Designing a minibinder against a four helix bundle protein

The target is a four helix bundle protein from the Bacteroidota/Chlorobiota group, or possibly one domain of it: MATFNTFEEITAWQKARVLCSKIQTLTTTTDLAKDYKLKDQINGSSGSIMDNIAEGFGRGGNNEFIQFLTVSLGSASECQSQLYRILDRKYINKIQFDELYFLCNEIRKIIFGLINYIQASSQKGLKFKNRNNNKNNNNSSGSNNNPLTIN

The starting design is a 65-residue minibinder: DLLDFEGMTFEEAVRELARMADEGEGISEEELDQLYDFYVRNPNKASDEQMERFFELIFELVDLQ

This is the structural model for those sequences.
Amino acid sequence: MATFNTFEEITAWQKARVLCSKIQTLTTTTDLAKDYKLKDQINGSSGSIMDNIAEGFGRGGNNEFIQFLTVSLGSASECQSQLYRILDRKYINKIQFDELYFLCNEIRKIIFGLINYIQASSQKGLKFKNRNNNKNNNNSSGSNNNPLTIN
Amino acid sequence: DLLDFEGMTFEEAVRELARMADEGEGISEEELDQLYDFYVRNPNKASDEQMERFFELIFELVDLQ
């Protein structure tokens, strides 16, 4: 089921929440706890993934949701860059790094798919159902349906 | 027509989408939902190229309606 009534049902949000939980564990159990600036930066970037998915959903428009999902993609990349800095400062080992880096990649791929799904739905005249209570509307919205490319 | 991609690899799914596009079949709203659910279950099993091709084909199939 790809239809969402709440942002908590969105798989990308759910996996971003897991990422945030794992980042929180690092901020309290490793020497990252004492690196206040880097800790604050990665809490910010990882939290932004979750929060932009939820905010984009809450805005109710397909194009606006895509804009917020695009911000979440950028935040996931920023988080990955900060994980390199955390690894290089020896706050985590390679196994911990790989787990978190892989989770960020998984989140990015899921967000990419969600963006494309929303764009495909808009092209067919389907609207994302969080704010549109029209179950049988095939009206064109004039949306540009080009898919986003993820690097 | 419901698609059942259960048990397909990502490569097999891309081939099936390509066949559907070549035959002008198009896809329904329910089929689009099934394809998204298929994608989300194992996003790391596809190369970036397979992911891009998968959605290119979905857009072609949506246009055929």

The site lies mainly along one target helix, from E106 to K124. At its middle is G113, which has no side chain and leaves room among the larger I110, F112, L114 and Y117. Charged E106 and K109 lie toward one end, and polar N116, Q119 and Q123 toward the other.

The binder meets this surface with its second helix, carrying L32, Y36 and Y39, and its third, carrying M51, F55 and F59. All structures and binding effects here are computed predictions, presumably reasonable, and none has been measured.

1. The first mutant is L32I+Y36T+D48E. In the starting design, L32 rests on target Y117, A120 and S121, Y36 covers target G113, L114 and Y117, and D48 grazes target K109. As for this combination, the binder ends up binding far worse in the prediction. No reliable pose emerges, so new contacts cannot be read. Losing the central aromatic ring is a plausible cause, as is placing β-branched residues in a helix, but the mutations are not separated.

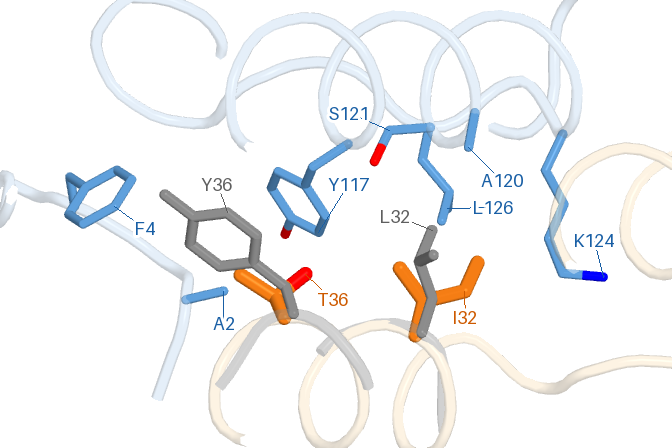
Binder L32I+Y36T laid onto the earlier pose near target F4, Y117, A120 and S121, with old side chains gray, new ones orange and target residues blue. Each close-up shows one of several predicted models, with close polar atoms joined by dashes; some don't hold up in repeat predictions, and the text doesn't count them.

2. F59W changes a third-helix phenylalanine that lies against target N116, Q119, A120 and Q123. With F59W, the binder is predicted to hold the target less firmly. The tryptophan forms a hydrogen bond to target N116 and keeps the other neighbours, so the contacts alone do not explain the loss. A larger rigid ring may fit poorly among these polar side chains.

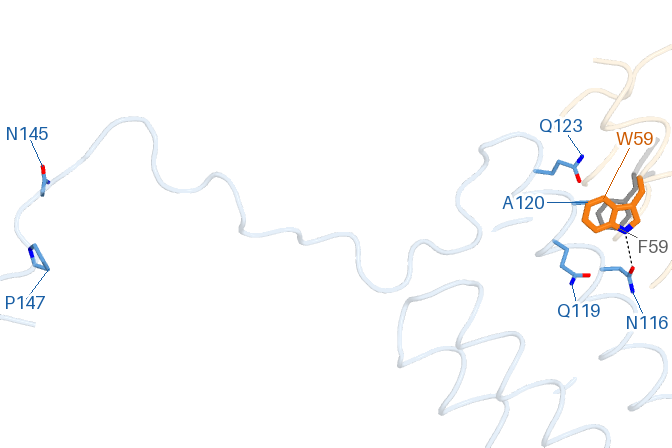
Binder F59W beside target N116, Q119, A120 and Q123.

3. D37N removes the charge from a second-helix residue that touches target M1. Mutant D37N is predicted to behave much like the running best, which is still the starting design. The asparagine has no lasting contact with the target, suggesting that the touch at the chain's tip contributes little.

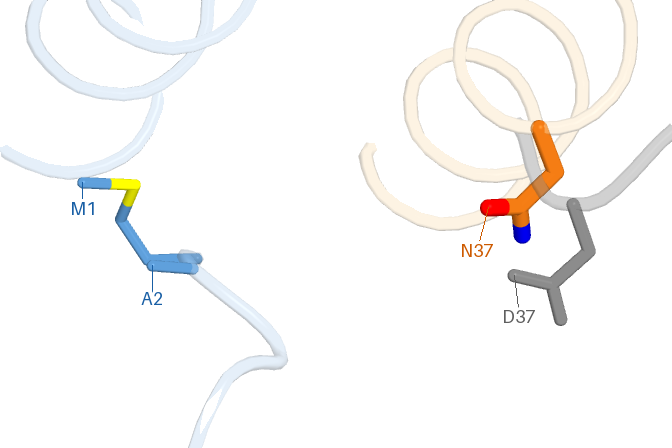
Binder D37N near target M1 and A2.

4. F59K replaces the phenylalanine next to target N116, Q119, A120 and Q123 with lysine. As for F59K, the binder ends up with better predicted binding and becomes the running best. The lysine hydrogen-bonds to target N116 and Q119, makes a backbone hydrogen bond with Q123, and still touches A120. It probably suits this patch because its flexible carbon chain preserves packing while its amine reaches the amide oxygens.

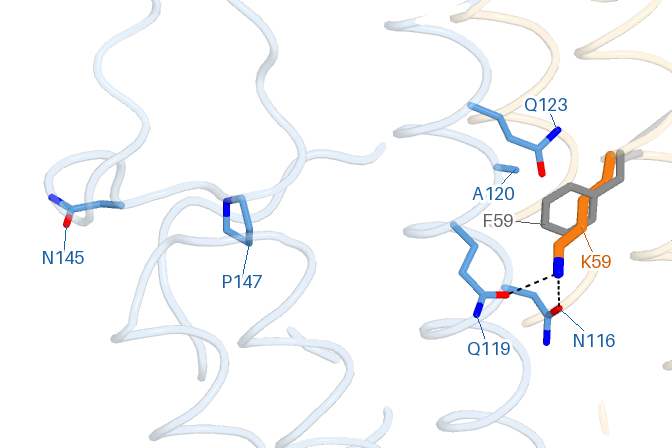
Binder F59K beside target N116, Q119, A120 and Q123.

5. Next comes D37N+F55W. In the running best, D37 only brushes target A2, while F55 sits against target G113 and N116. With this pair, the binder is predicted to hold the target far more firmly, and both mutations are carried forward. W55 spans target F112, G113, N116 and Y117, N37 touches target M1, and binder K59 adds packing against target Q119. Since D37N alone makes little difference in the starting design, F55W probably supplies the gain. Its broad indole appears to fill the space above the glycine and reach the aromatic residues on either side.

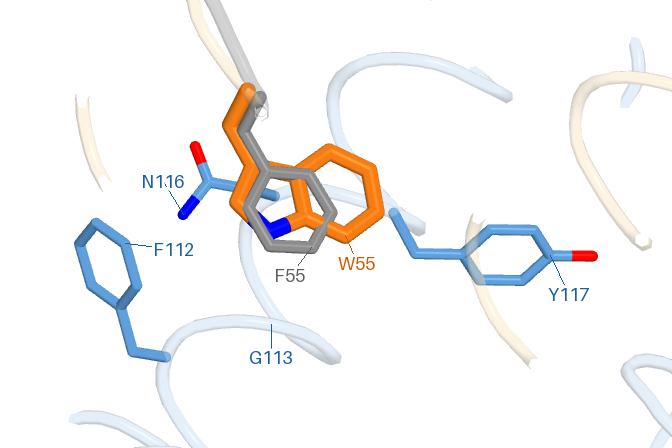
Binder F55W with target F112, G113, N116 and Y117.

6. N44R+K59L alters both ends of the interface. Binder N44 lies against target F102 and E106, and K59 hydrogen-bonds with target N116, Q119 and Q123. This mutant is modelled as a weaker binder than the running best. The pose shifts, R44 retains only target E106, and L59 touches target Q119 and A120 without hydrogen bonding. Binder D63 also loses its bond to target Q123. The loss of polar contacts is a likely cause, although the arginine may contribute too.

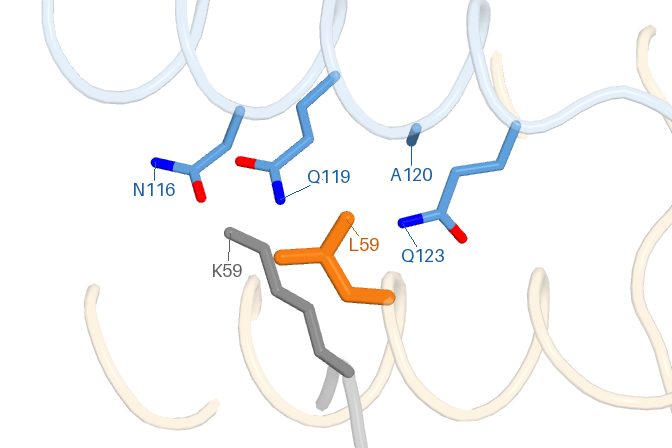
Binder K59L among target N116, Q119, A120 and Q123.

7. D4H+P43A+N44S changes one loop residue and two in the second helix. D4 has no stable target contact, P43 rests on target E106 and I110, and N44 on target F102 and E106. As for this trio, the binder ends up binding better in the prediction, and all three mutations join the running best. H4 remains unengaged, A43 skims target K109, and S44 touches target E106. Nearby, binder A46 gains a backbone hydrogen bond to target K109. Removing the proline and shrinking its neighbour may let the backbone settle, but no single mutation can be credited.

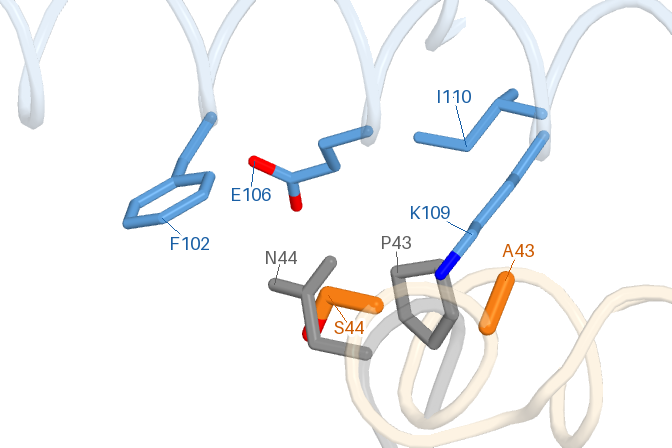
Binder P43A+N44S near target F102, E106, K109 and I110.

8. In D1S+D63A, the first aspartate has no regular target partner, while the second hydrogen-bonds to target Q123. With both replaced, the binder is expected to hold the target about as firmly, and the running best stays. S1 finds no partner either, and A63 only grazes target Q123. The lost bond seems dispensable, perhaps because water can replace it at the interface edge.

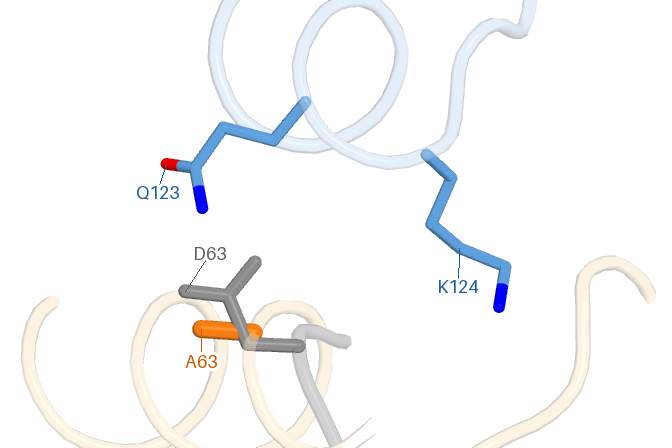
Binder D63A beside target Q123 and K124.

9. L32Y enlarges the leucine seated on target Y117, A120 and S121. Mutant L32Y behaves as a poorer binder in the prediction. The tyrosine keeps those neighbours, reaches target F128 and hydrogen-bonds to the backbone of target Y117 and S121, but the pose shifts. Accommodating the ring may disturb the fit elsewhere, so added contacts need not mean a better interface.

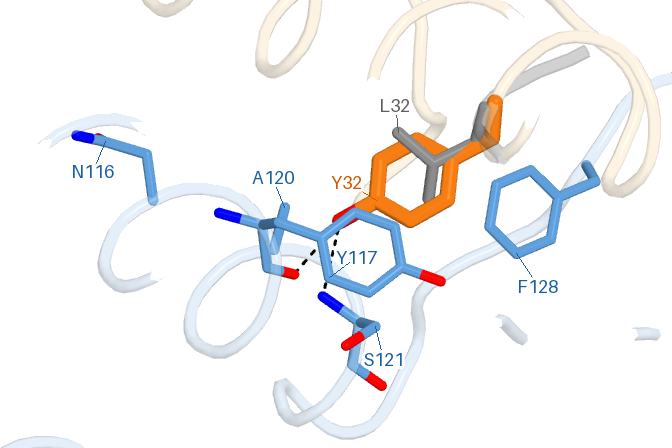
Binder L32Y, with the old binder laid onto the new pose, near target Y117, A120, S121 and F128.

10. V40H+A46Q+M51W enlarges three binder residues. V40 touches target T11 and I110, A46 has its backbone bond to target K109, and M51 lies on target K109 and F112. As for this set, the binder ends up with far worse predicted binding. H40 meets target I110 and N151, while Q46 and W51 make only glancing contact. The backbone bond at position 46 disappears, and binder W55 loses target G113. New interactions, including a salt bridge from binder D48 to target K109, do not compensate. The combined bulk may prevent close seating at the centre.

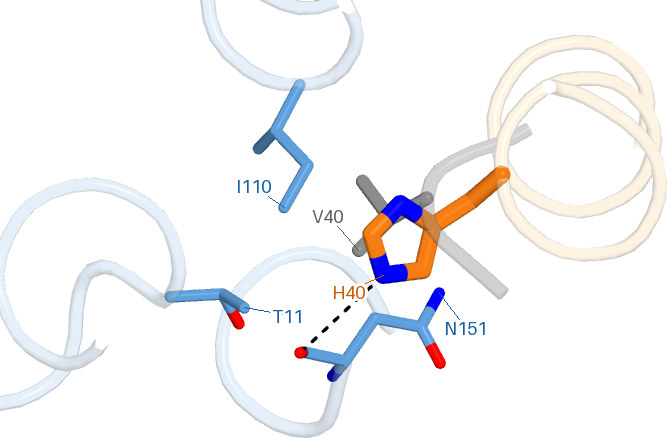
Binder V40H with target T11, I110 and N151.

11. F5V+Q65G changes loops near the binder's two ends. F5 has no persistent target contact, and Q65 just brushes target K124. With this pair, the binder is predicted to hold the target about as firmly, and neither mutation is kept. The contacts are essentially unchanged, as fits positions outside the main interface.

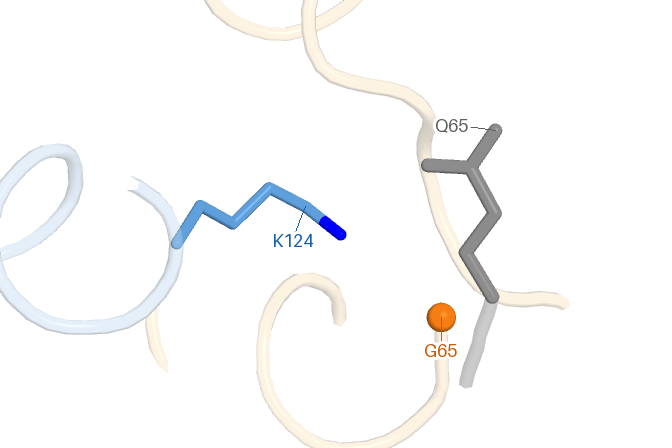
Binder Q65G near target K124.

12. In Y39L+S44E+D48N, the original Y39 lies against target K109 and G113 and hydrogen-bonds to that lysine's backbone. Binder S44 touches target E106, and D48 grazes target K109. This mutant is predicted to be a weaker binder. L39 keeps target G113 but loses the hydrogen bond, E44 brings a negative charge close to target E106, and N48 remains marginal. Both the missing bond and the repulsion could matter, apparently outweighing a new contact between binder A43 and target I110.

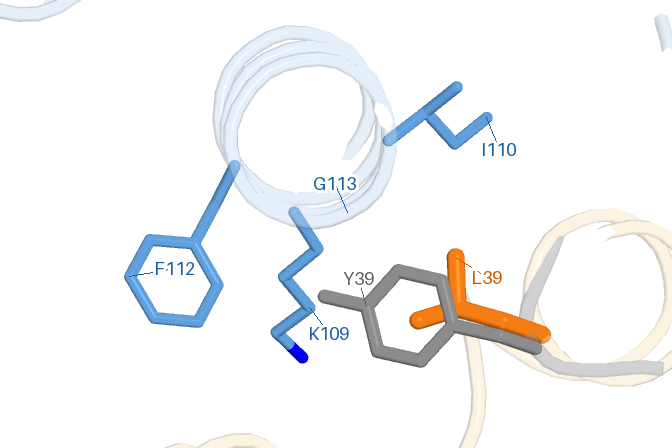
Binder Y39L beside target K109, I110, F112 and G113.

13. D33R+S44G+W55K involves both contacting helices. D33 touches target A2 and hydrogen-bonds to target Y117, S44 meets target E106, and W55 covers the patch around target G113. As for these mutations, the binder ends up binding far worse in the prediction, with no dependable pose. Trading the central indole for a charge that would be costly to bury is a reasonable explanation, though the other changes may share the blame.

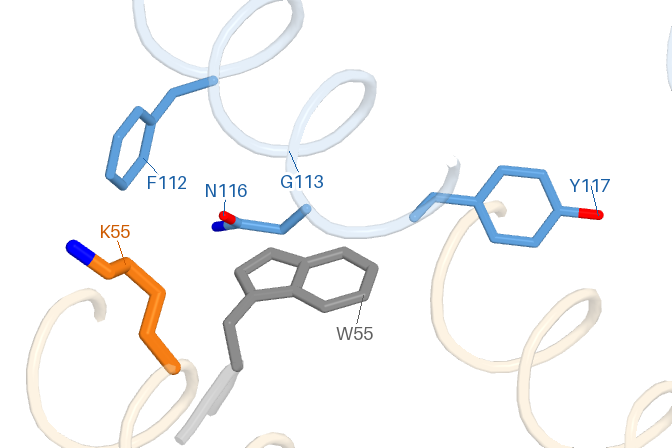
Binder W55K with target F112, G113, N116 and Y117.

14. R41E+D63A reverses the charge of a second-helix residue with no lasting target contact and removes the aspartate bonded to target Q123. With this pair, the modelled binder holds the target about as firmly, so the running best stands. Neither new residue engages the target consistently, which again suggests that the bond from binder D63 is optional.

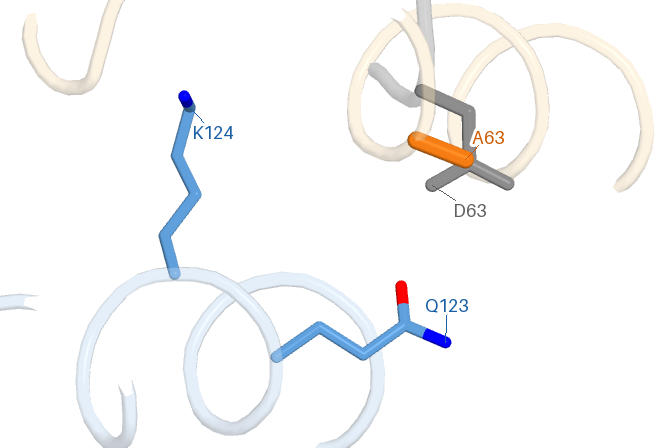
Binder D63A near target Q123 and K124.

15. In E29I+W55Y, E29 has no stable target partner in the running best, whereas W55 spans target F112, G113, N116 and Y117. This mutant is predicted to be a severely compromised binder. Y55 reaches only target G113 and N116. Binder I29 and L32 now touch target K124, but L32 loses target Y117, and binder K59 loses its backbone bond with target Q123. Like phenylalanine, tyrosine may be too small to span the central patch, although an effect of E29I cannot be excluded.

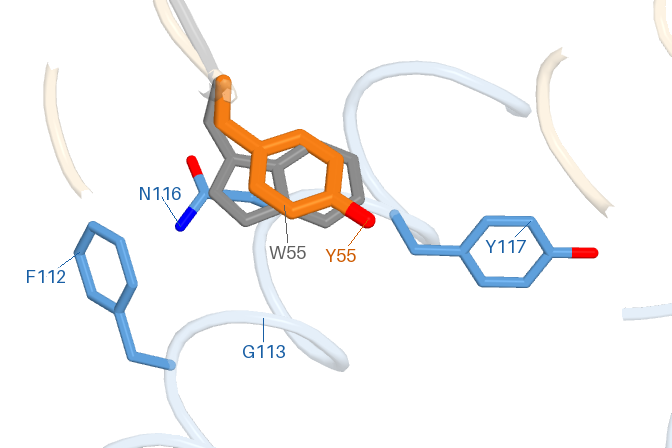
Binder W55Y with target F112, G113, N116 and Y117.

16. M51V shortens the third-helix methionine lying on target K109 and F112. As for M51V, the binder ends up binding about as well as before in the prediction, and methionine stays. The valine touches only target F112, suggesting that a modest hydrophobic contact there is enough.

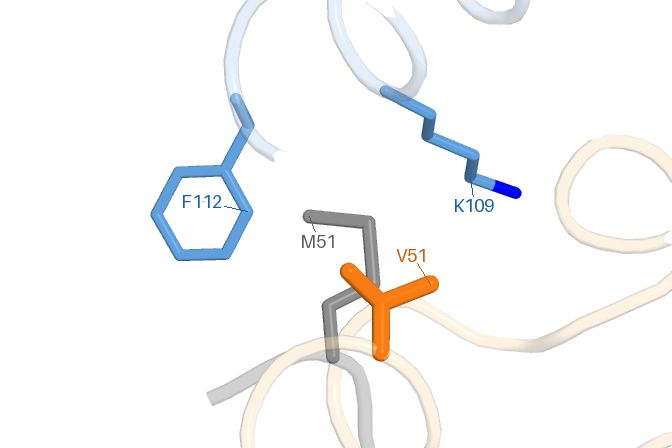
Binder M51V beside target K109 and F112.

17. In L32M+D33F+Q65Y, L32 starts against target Y117, A120 and S121, D33 touches target A2 and bonds to target Y117, and Q65 skims target K124. With these mutations, the binder is expected to hold the target about as firmly, and none is adopted. M32 keeps the leucine's neighbours, F33 leans on target Y117 without the hydrogen bond, and Y65 makes a backbone hydrogen bond with target R131. Flexible methionine appears to stand in for leucine, though gains and losses could be cancelling.

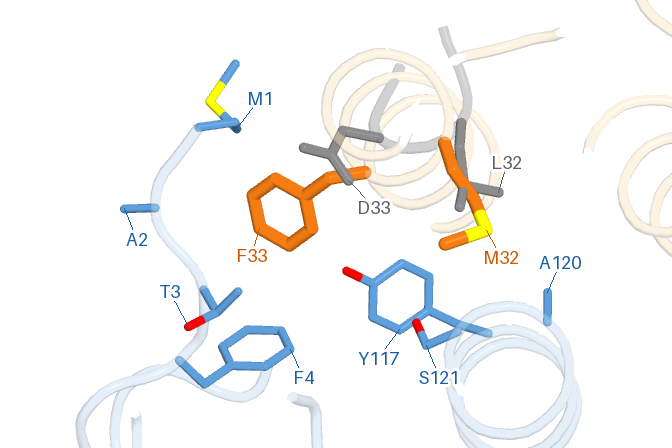
Binder L32M+D33F near target A2, Y117, A120 and S121.

18. Q65Y alone replaces the terminal glutamine that brushes target K124. Mutant Q65Y is predicted to be roughly equivalent to the running best and is not kept. The tyrosine now rests on target F128, but a contact made by a presumably mobile chain end may add little.

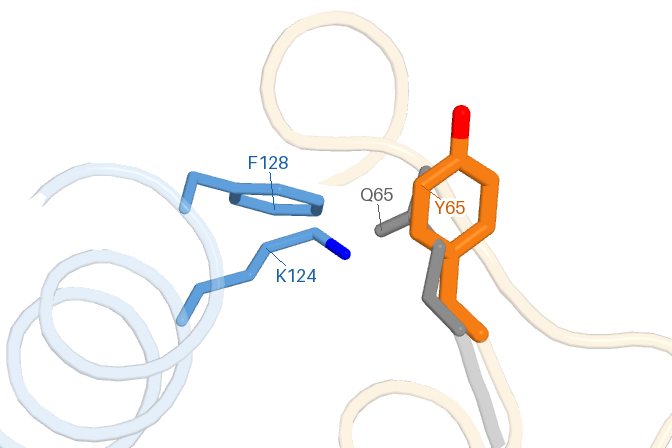
Binder Q65Y with target K124 and F128.

19. Y39R+Q65G replaces the tyrosine that touches target K109 and G113 and bonds to the K109 backbone, along with the glutamine grazing target K124. As for this pair, the binder ends up with far worse predicted binding and no trustworthy pose. Q65G is tolerated in mutant 11, so Y39R is the likelier cause. Arginine removes the aromatic ring and would put a positive charge beside target K109.

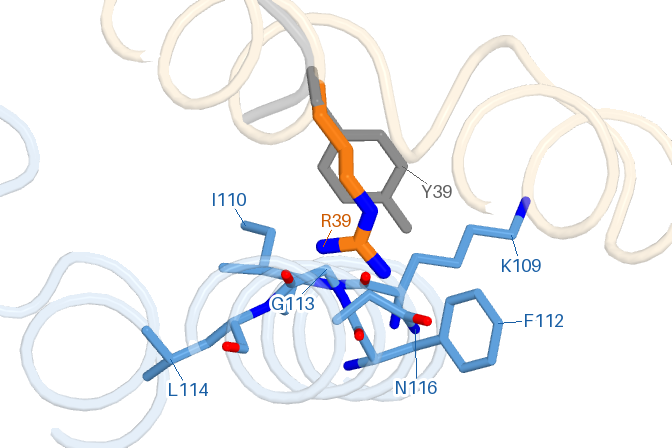
Binder Y39R laid onto the earlier pose near target K109, I110, F112 and G113.

The best design overall is mutant 7, which carries D4H+D37N+P43A+N44S+F55W+F59K relative to the start: DLLHFEGMTFEEAVRELARMADEGEGISEEELDQLYNFYVRNASKASDEQMERFWELIKELVDLQ

It is predicted to bind far better than the starting design, and its interface is modelled with confidence.

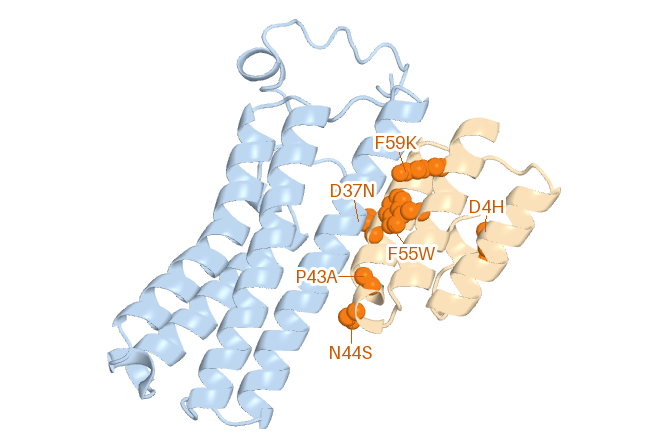
The whole final complex, with the target pale blue, the binder pale orange and side chains that differ from the start as orange spheres.

Against this target, the predictions favor aromatic cover around target G113. Tryptophan is the best residue tried at binder position 55, where it reaches from target F112 to Y117. Binder Y36 and Y39 complete the cover, and Y39 also bonds to the backbone of target K109. Every mutant that replaces one of these three fares worse, though always alongside other mutations.

Around that centre, the predictions favor moderate aliphatic side chains on the binder: leucine or perhaps methionine at 32, valine at 40, and methionine or valine at 51. Position 59 does best with lysine, a flexible hydrogen-bond donor for target N116 and Q119. Near target E106 and K109, the favored design has small residues at binder positions 43, 44 and 46, with a backbone bond from 46. The binder's chain ends and D63 appear to matter little.

The predictions argue against large rings at binder positions 32 and 59, and against adding bulk at 40, 46 and 51 together. Less directly, they also disfavor positive charge at 39 or 55, and negative charge at 44, next to target E106.